# Binder side chains at the surface of an archaeal nucleotidyltransferase domain

An arginine projects from the first helix of the target, an archaeal nucleotidyltransferase domain-containing protein, into a cluster of polar and aliphatic side chains on a 92-residue minibinder. All structures and binding changes described here come from a computational model, not from measurement.

Target sequence: MLKKYLKGRVKALRERPKLIKSILDSIVDTFGDHVTVIVFGGRGCAEKLYSSEPRDLDLLVITDLDEHSLTEKIIKIKPRTLPLDLIVVNVKSFNRRDPLTEKMLSKSIVVYDGLKIFGGS

Starting binder: NEYKEYYRKKGRIIYRDHGGPGQIPFGASEDVFSDLITEFIDFLREIRDYDLLRKAERLQRKFLNGEEPFEELIMELNELLDEQAYQMLLAQ

Computed backbone of the complex, before any changes:
Amino acid sequence: MLKKYLKGRVKALRERPKLIKSILDSIVDTFGDHVTVIVFGGRGCAEKLYSSEPRDLDLLVITDLDEHSLTEKIIKIKPRTLPLDLIVVNVKSFNRRDPLTEKMLSKSIVVYDGLKIFGGS
Amino acid sequence: NEYKEYYRKKGRIIYRDHGGPGQIPFGASEDVFSDLITEFIDFLREIRDYDLLRKAERLQRKFLNGEEPFEELIMELNELLDEQAYQMLLAQ
């Protein structure tokens, strides 16, 4: 029993960088200019974005679409072996000057800025 | 992370933590958990990883004593198995 669980996890760890790139690319390709995609938390720097560690992908998606509908669509395309902490917020509710938000953004990567919130970088 | 905790309280953080090979689902039975933690402890003794062994024995004690909700015990076991799998990946 244990050996099967450990073998599967080692495979998942080895594949994790590819799975992260895949989900980020899929979100951008599917939703385009309707989303701004931000990785924050432990992977919020260039050295960690596509590494095998940390375990979780912390993802913020800002959108002009319905929050609930977009969340469900992202869950459906997520690789099953990729732990994901997903926050989806409507652009109307996003305040980049809020102190909590500024703190989060200070250690984050804007993967794609389809809404042009951050100047199109 | 304070930002995640704010949204977690609003029910907007989605955990897709277990599916596919090697993950223990939150619907796993207590018998599966008990067998797996026992097997893991035996394995850790065999390889002499005493730091991880101490953590696994503490987790088994929490389970036997009912100290935490079962879903939290599953999460903790998955975390310990992740630590071991990472060590195995590095050894390759």

Each mutant is built on, and compared with, the best design so far, called the incumbent. Mutated positions belong to the binder, and the residues they contact belong to the target.

## The first helix and the strand

The first mutant combines Y3F, K4V and R16A. Y3 lies against a hydrophobic patch including F40 and M104, K4 pairs with D58 and D85, and R16 grazes L84. Here the mutations leave predicted binding steady. F3 keeps most of the patch, while V4 gives up the salt bridges, which therefore seem dispensable.

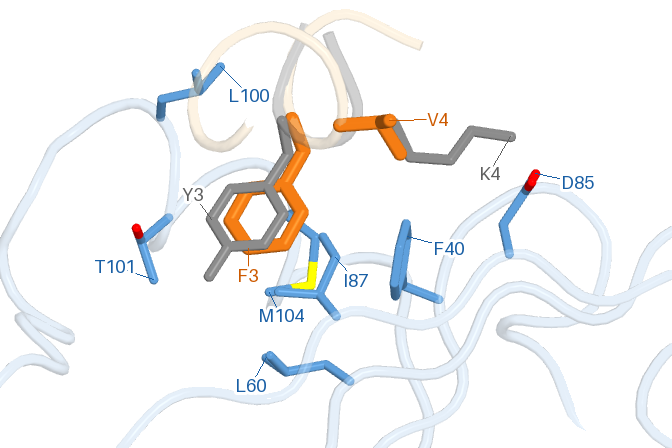
Y3F and K4V near target F40, D85 and M104, with old side chains gray, new ones orange and target residues blue. Throughout, dashed lines are the polar contacts of just the one model drawn; some don't hold up in repeat predictions, and the text doesn't count them.

Next come R12H, I13S, D35E and F43Y. R12 pairs with E67, I13 on the strand brushes L86 and I87, D35 has no steady partner, and F43 touches L2. Scoring suggests better predicted binding, and this mutant becomes the incumbent. H12 hydrogen-bonds to E67, E35 reaches M1, and Y43 retains L2. S13 hydrogen-bonds to H68 and T71 and pairs its backbone with V88. A small hydroxyl plausibly suits this polar spot, although no mutation is isolated.

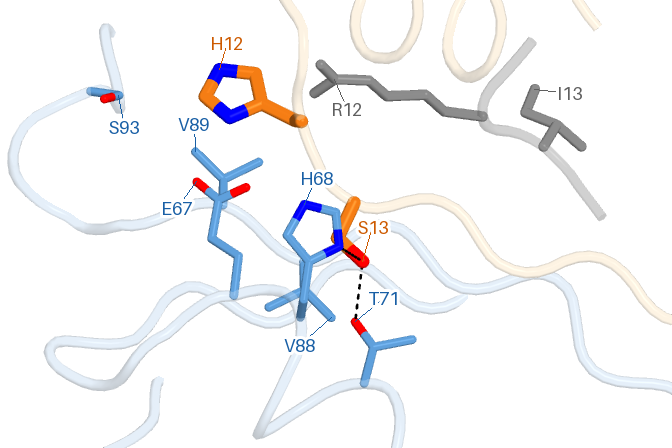
I13S and R12H near target E67, H68, T71 and V88, with the old binder laid onto the new pose.

H12M, D82E, Y86F and L89S alter the E67 contact and three fourth-helix residues, which touch R9 (the projecting arginine), E53, and L13 with R14, respectively. Predicted affinity declines from the incumbent's. E82 and F86 keep their partners, but M12 loses E67 and S89 scarcely reaches the target. Lost packing at position 89 is one possible cause.

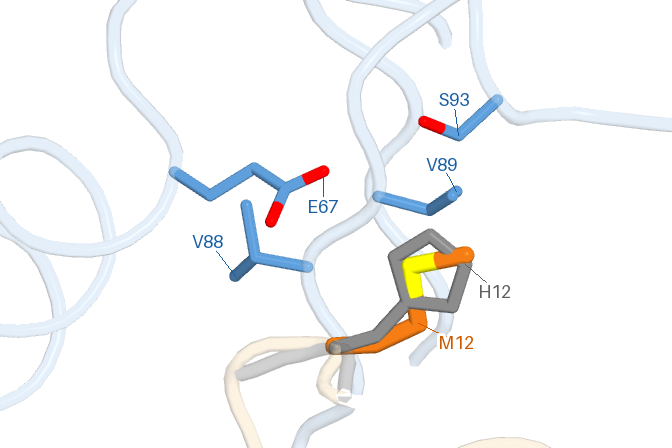
H12M near target E67, V89 and S93.

## Helical edges and the central loop

D51P changes a third-helix residue with no steady contact, and Q84A shortens one resting on L6. Relative to the incumbent, the mutant is predicted to bind about the same. A84 hardly reaches L6, suggesting that this contact contributes little.

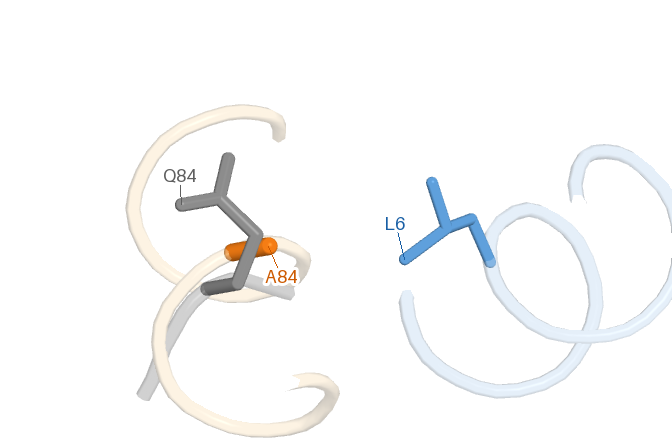
Q84A beside target L6.

Y6H, Y7P and P21S replace a tyrosine touching D98 and L100, another covering I87, V89 and M104, and a loop proline against A12 and T81. Here modelled binding holds steady. P7 loses its contacts and S21 sits loosely, but new backbone hydrogen bonds to target N90 and S93 may compensate.

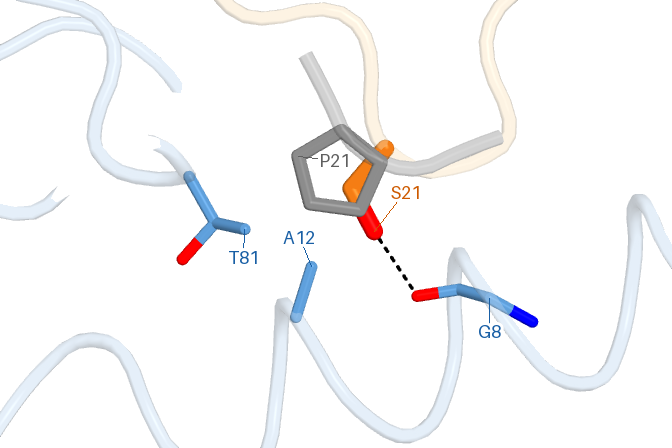
P21S near target G8, A12 and T81.

G19S and L81I change a loop glycine whose backbone bonds to R55 and a fourth-helix leucine lying on L6 and R9. The calculation predicts poorer binding. S19 loses the bond, and I81 packs on L2 and L6, leaving R9. A β-branched side chain may fit less well along the arginine's aliphatic stem.

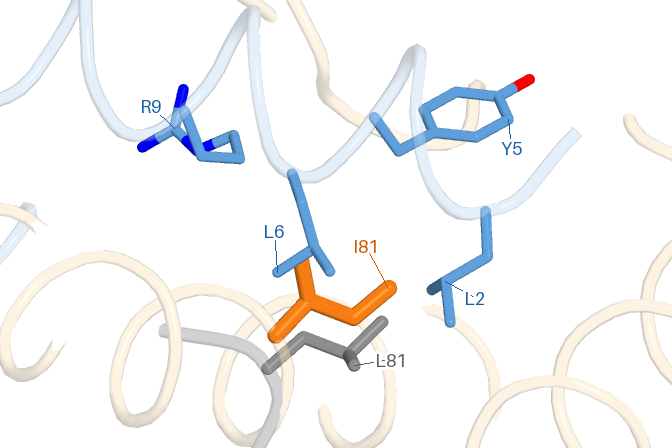
L81I among target L2, Y5, L6 and R9.

## Polar partners along the interface

K4R and N78Q lengthen the partner of D58 and D85 and a fourth-helix residue that hydrogen-bonds to R9. Predicted affinity does not depart from the incumbent's. R4 retains D85, while Q78 only skims R9, so the asparagine's bonds appear expendable in this combination.

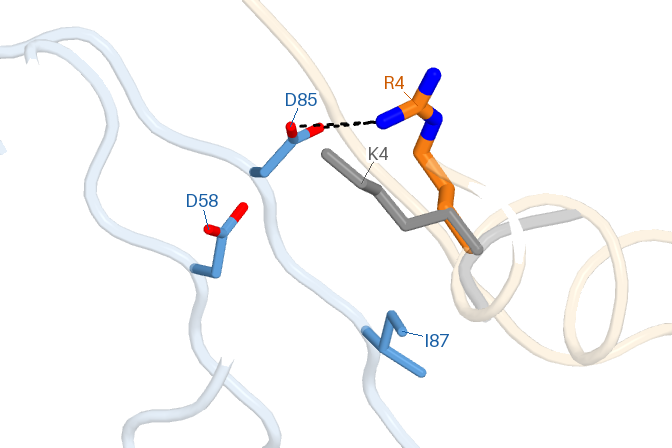
K4R near target D58, D85 and I87.

S13P and D82S replace the serine bonded to H68 and T71 and the aspartate paired with R9. Compared with the incumbent, this mutant is predicted to bind worse. P13 keeps the backbone pairing with V88 but loses the other hydrogen bonds, and S82 reduces a salt bridge to a hydrogen bond. Either loss could be responsible.

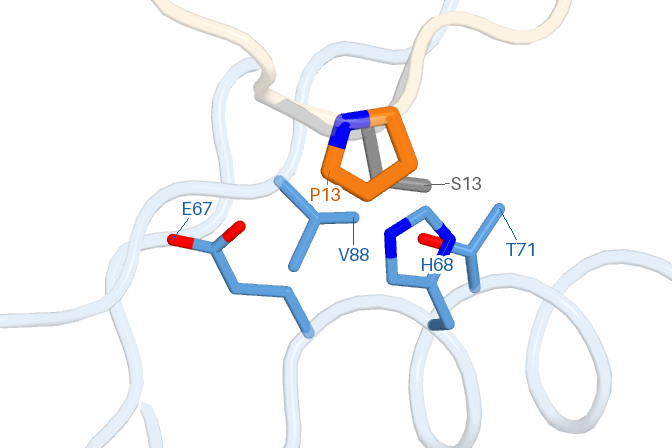
S13P near target E67, H68, T71 and V88.

K4R returns with H12K and I14V, at positions contacting D58 and D85, E67, and I87, respectively. Here computed binding stays level. R4 holds D85, K12 forms a salt bridge with E67, and V14 still touches I87, so each apparently substitutes adequately.

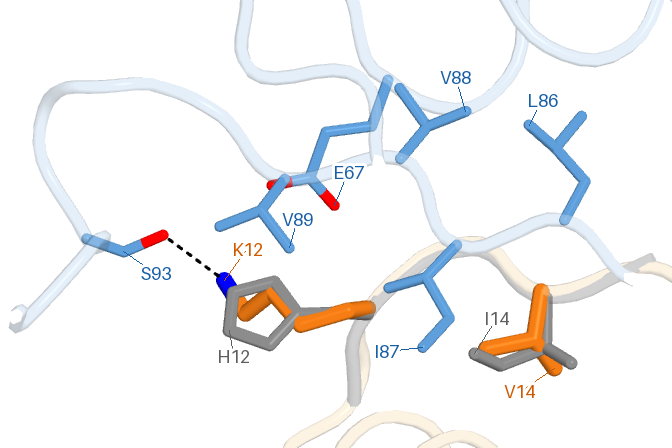
H12K and I14V near target E67, I87, V89 and S93.

Y3L and K4V revisit the tyrosine on the F40 patch and the lysine facing D58 and D85. Scoring suggests that modelled binding is unchanged. L3 covers F40, I87, L100 and M104, and V4 touches I87. Hydrophobic bulk seems sufficient at position 3, with no need for a ring.

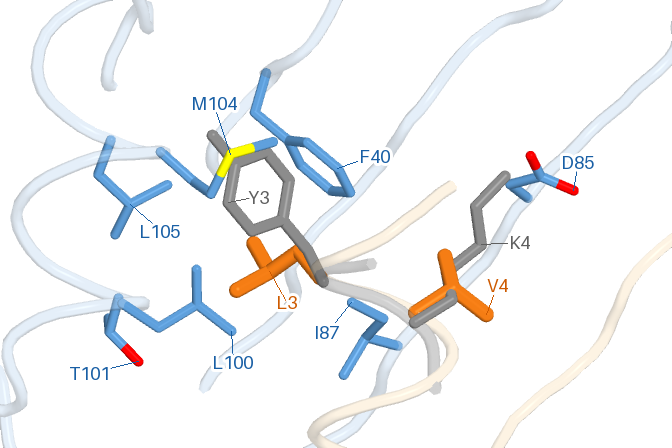
Y3L and K4V near target F40, D85, I87 and M104.

## Around the target's first helix

H18R and L73F change residues without steady contacts, while L89W enlarges a leucine on L13 and R14. Predicted affinity improves, making this the incumbent. R18 and F73 remain unengaged, but W89 extends to V10 and S52, and binder D82 gains a salt bridge with R55. The broad indole is the likeliest contributor, though it is not tested alone.

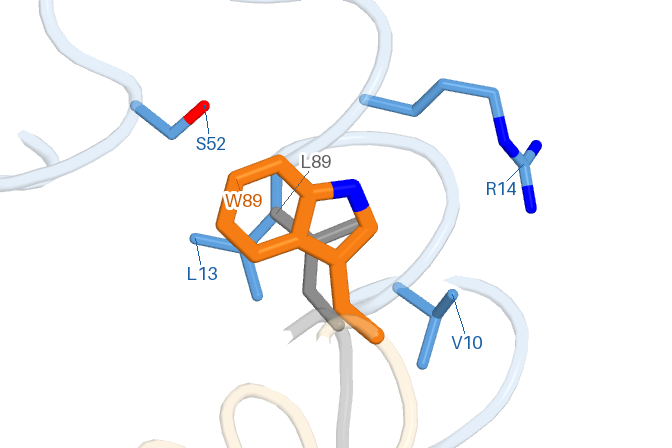
L89W against target V10, L13, R14 and S52.

E39Y replaces a second-helix glutamate that hydrogen-bonds to the backbone of L2, and L81M replaces the leucine on R9. Against the incumbent, the mutant is expected to bind far worse. The model cannot place it reliably, so no contacts explain the result. Glutamate can cap exposed amides at the start of a helix, a role tyrosine may fill poorly.

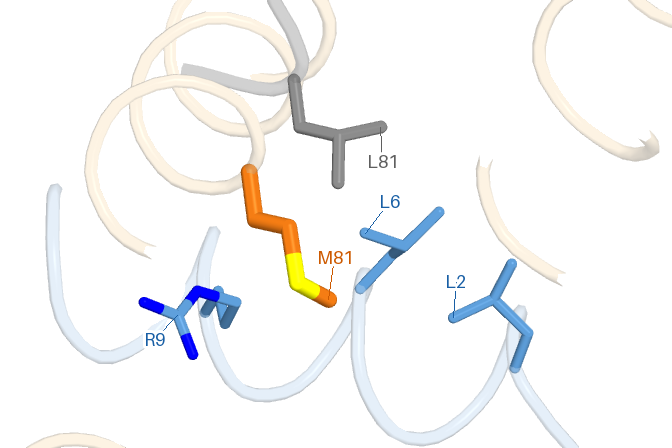
L81M with target L2, L6 and R9.

P25M changes a loop proline on Y5, and Q92R changes the terminal glutamine bonded to R14. Here the mutations lower predicted binding. M25 leaves Y5, and R92 puts positive charge beside R14, so both lost packing and repulsion are plausible causes.

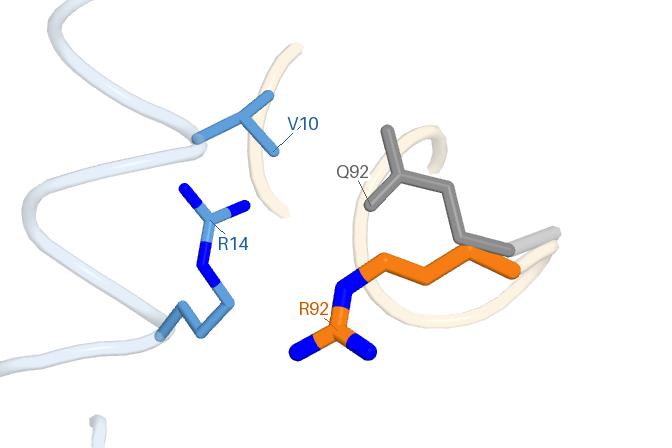
Q92R near target V10 and R14.

Q23P and Y86F alter a loop residue on R55 and the tyrosine on L13 and E53. The model predicts much poorer binding. F86 keeps its partners, but P23 moves to Y5, and target R9 loses contacts with binder G22, N78 and L81. Proline may distort the loop, although Y86F appears in an earlier mutant with lower predicted affinity and cannot be excluded.

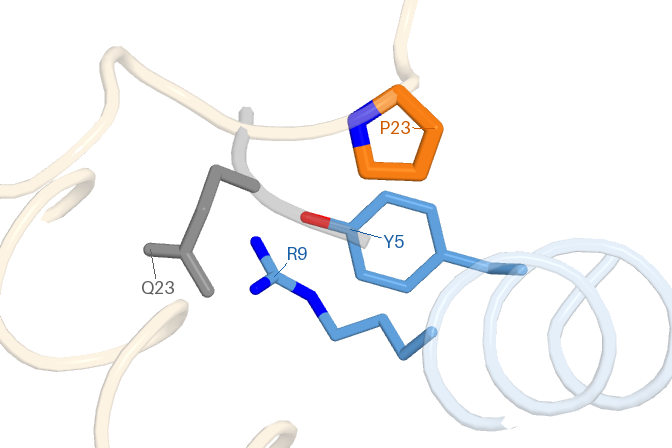
Q23P near target Y5 and R9, with the old binder laid onto the new pose.

## The strand and its flanking loop

Y7D, S13E and G22A change the tyrosine over I87, V89 and M104, the serine bonded to H68 and T71, and a glycine whose backbone bonds to R9. Predicted affinity falls far below the incumbent's. A22 keeps its bond, D7 disengages, and E13 loses hydrogen bonds to T71 and E67. Since the Y7P mutant tolerates losing the ring, a better explanation may be the added charge, beside a hydrophobic patch and near acidic E67.

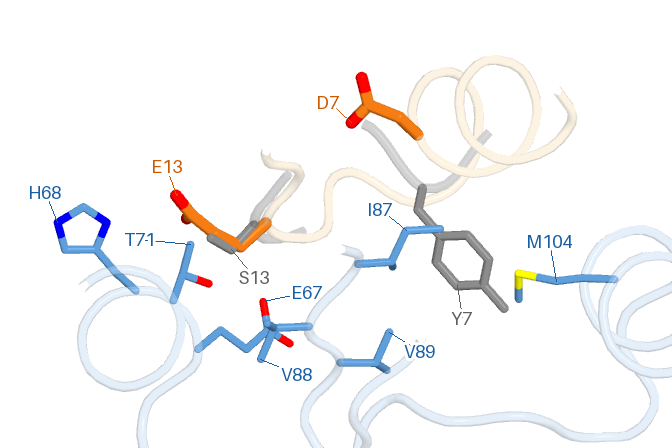
S13E and Y7D near target E67, H68, T71, I87 and M104.

G19S and V32H modify a glycine grazing P83 and a second-helix valine grazing M1. Relative to the incumbent, the mutant is predicted to bind better, and it takes over. H32 packs on M1 and Y5 and hydrogen-bonds to Y5, while binder R18 gains salt bridges with D56 and D85. S19 stays loosely engaged, so the histidine is the more plausible contributor. The result also shifts suspicion for the earlier G19S mutant toward L81I, although the backgrounds differ.

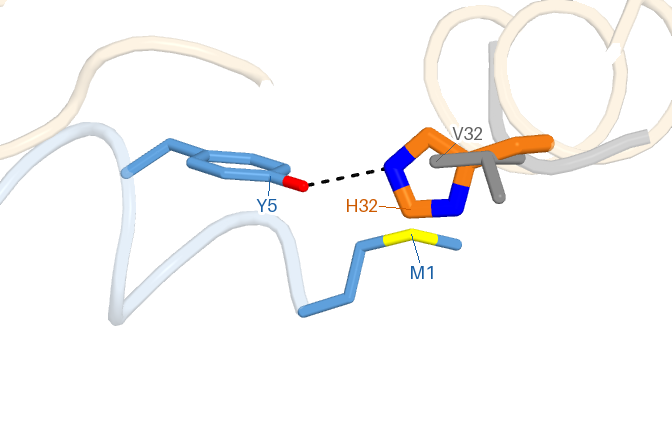
V32H beside target M1 and Y5.

I14T changes a strand residue on I87, and I41V a second-helix residue with no steady target contact. Here predicted binding rises, and both mutations are kept. T14 only brushes L86 and I87, and V41 remains unengaged; the contacts offer no clear explanation.

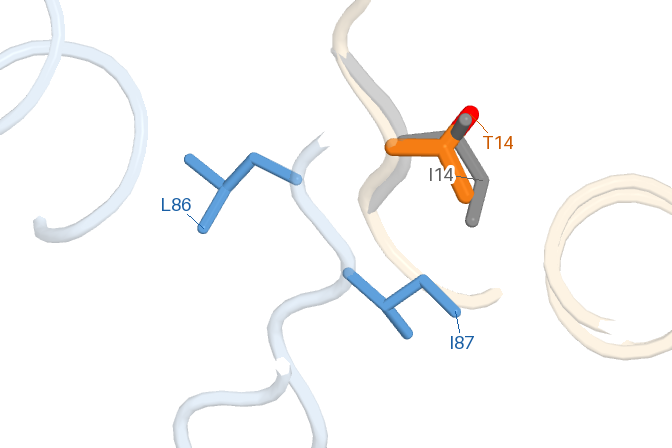
I14T beside target L86 and I87.

Y15V, S19V and L81Q replace a strand tyrosine packed among I75, K78, L84 and L86, the loosely engaged loop serine, and the leucine on R9. Scoring suggests far poorer predicted binding. No dependable complex emerges, so the cause is uncertain, but the mutant gives up both a well-packed ring and a hydrophobic neighbour of R9.

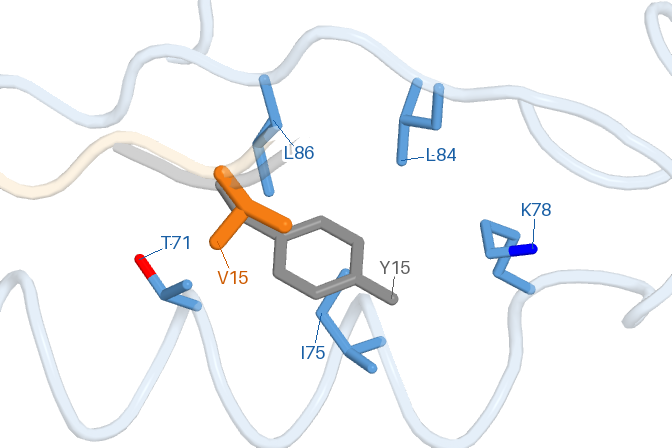
Y15V with target T71, I75, K78, L84 and L86.

## What the target favors

The best design carries R12H, I13S, I14T, H18R, G19S, V32H, D35E, I41V, F43Y, L73F and L89W. Its modelled interface is confident, and it is predicted to bind far better than the starting binder.

Final binder: NEYKEYYRKKGHSTYRDRSGPGQIPFGASEDHFSELITEFVDYLREIRDYDLLRKAERLQRKFLNGEEPFEEFIMELNELLDEQAYQMWLAQ

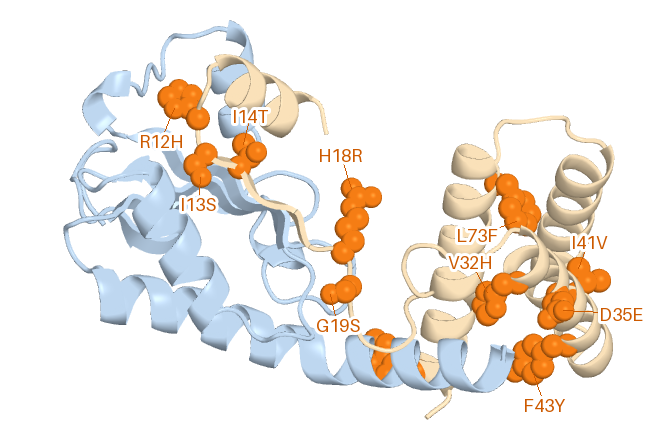
The final complex, with the target pale blue, the binder pale orange and side chains that differ from the start as orange spheres.

Because mutations come in groups, individual preferences remain inferences. Around the target's first helix, the predictions favor leucine at binder position 81 and aspartate at 82 against R9, tryptophan at 89 over V10 and L13, histidine at 32 beside Y5, and glutamate at 39 by the backbone of L2. Along the binder's strand, they favor backbone pairing with target L84, L86 and V88, a small hydroxyl at 13 and tyrosine at 15, with a polar partner for E67 at neighbouring position 12. The binder's first helix is more permissive: position 3 accepts aromatic or aliphatic bulk, and position 4 needs no charge.

The predictions argue against replacing binder L81 or Y86, shrinking position 89, introducing proline at 13 or 23, adding acid at 7 or 13, and placing positive charge beside target R14.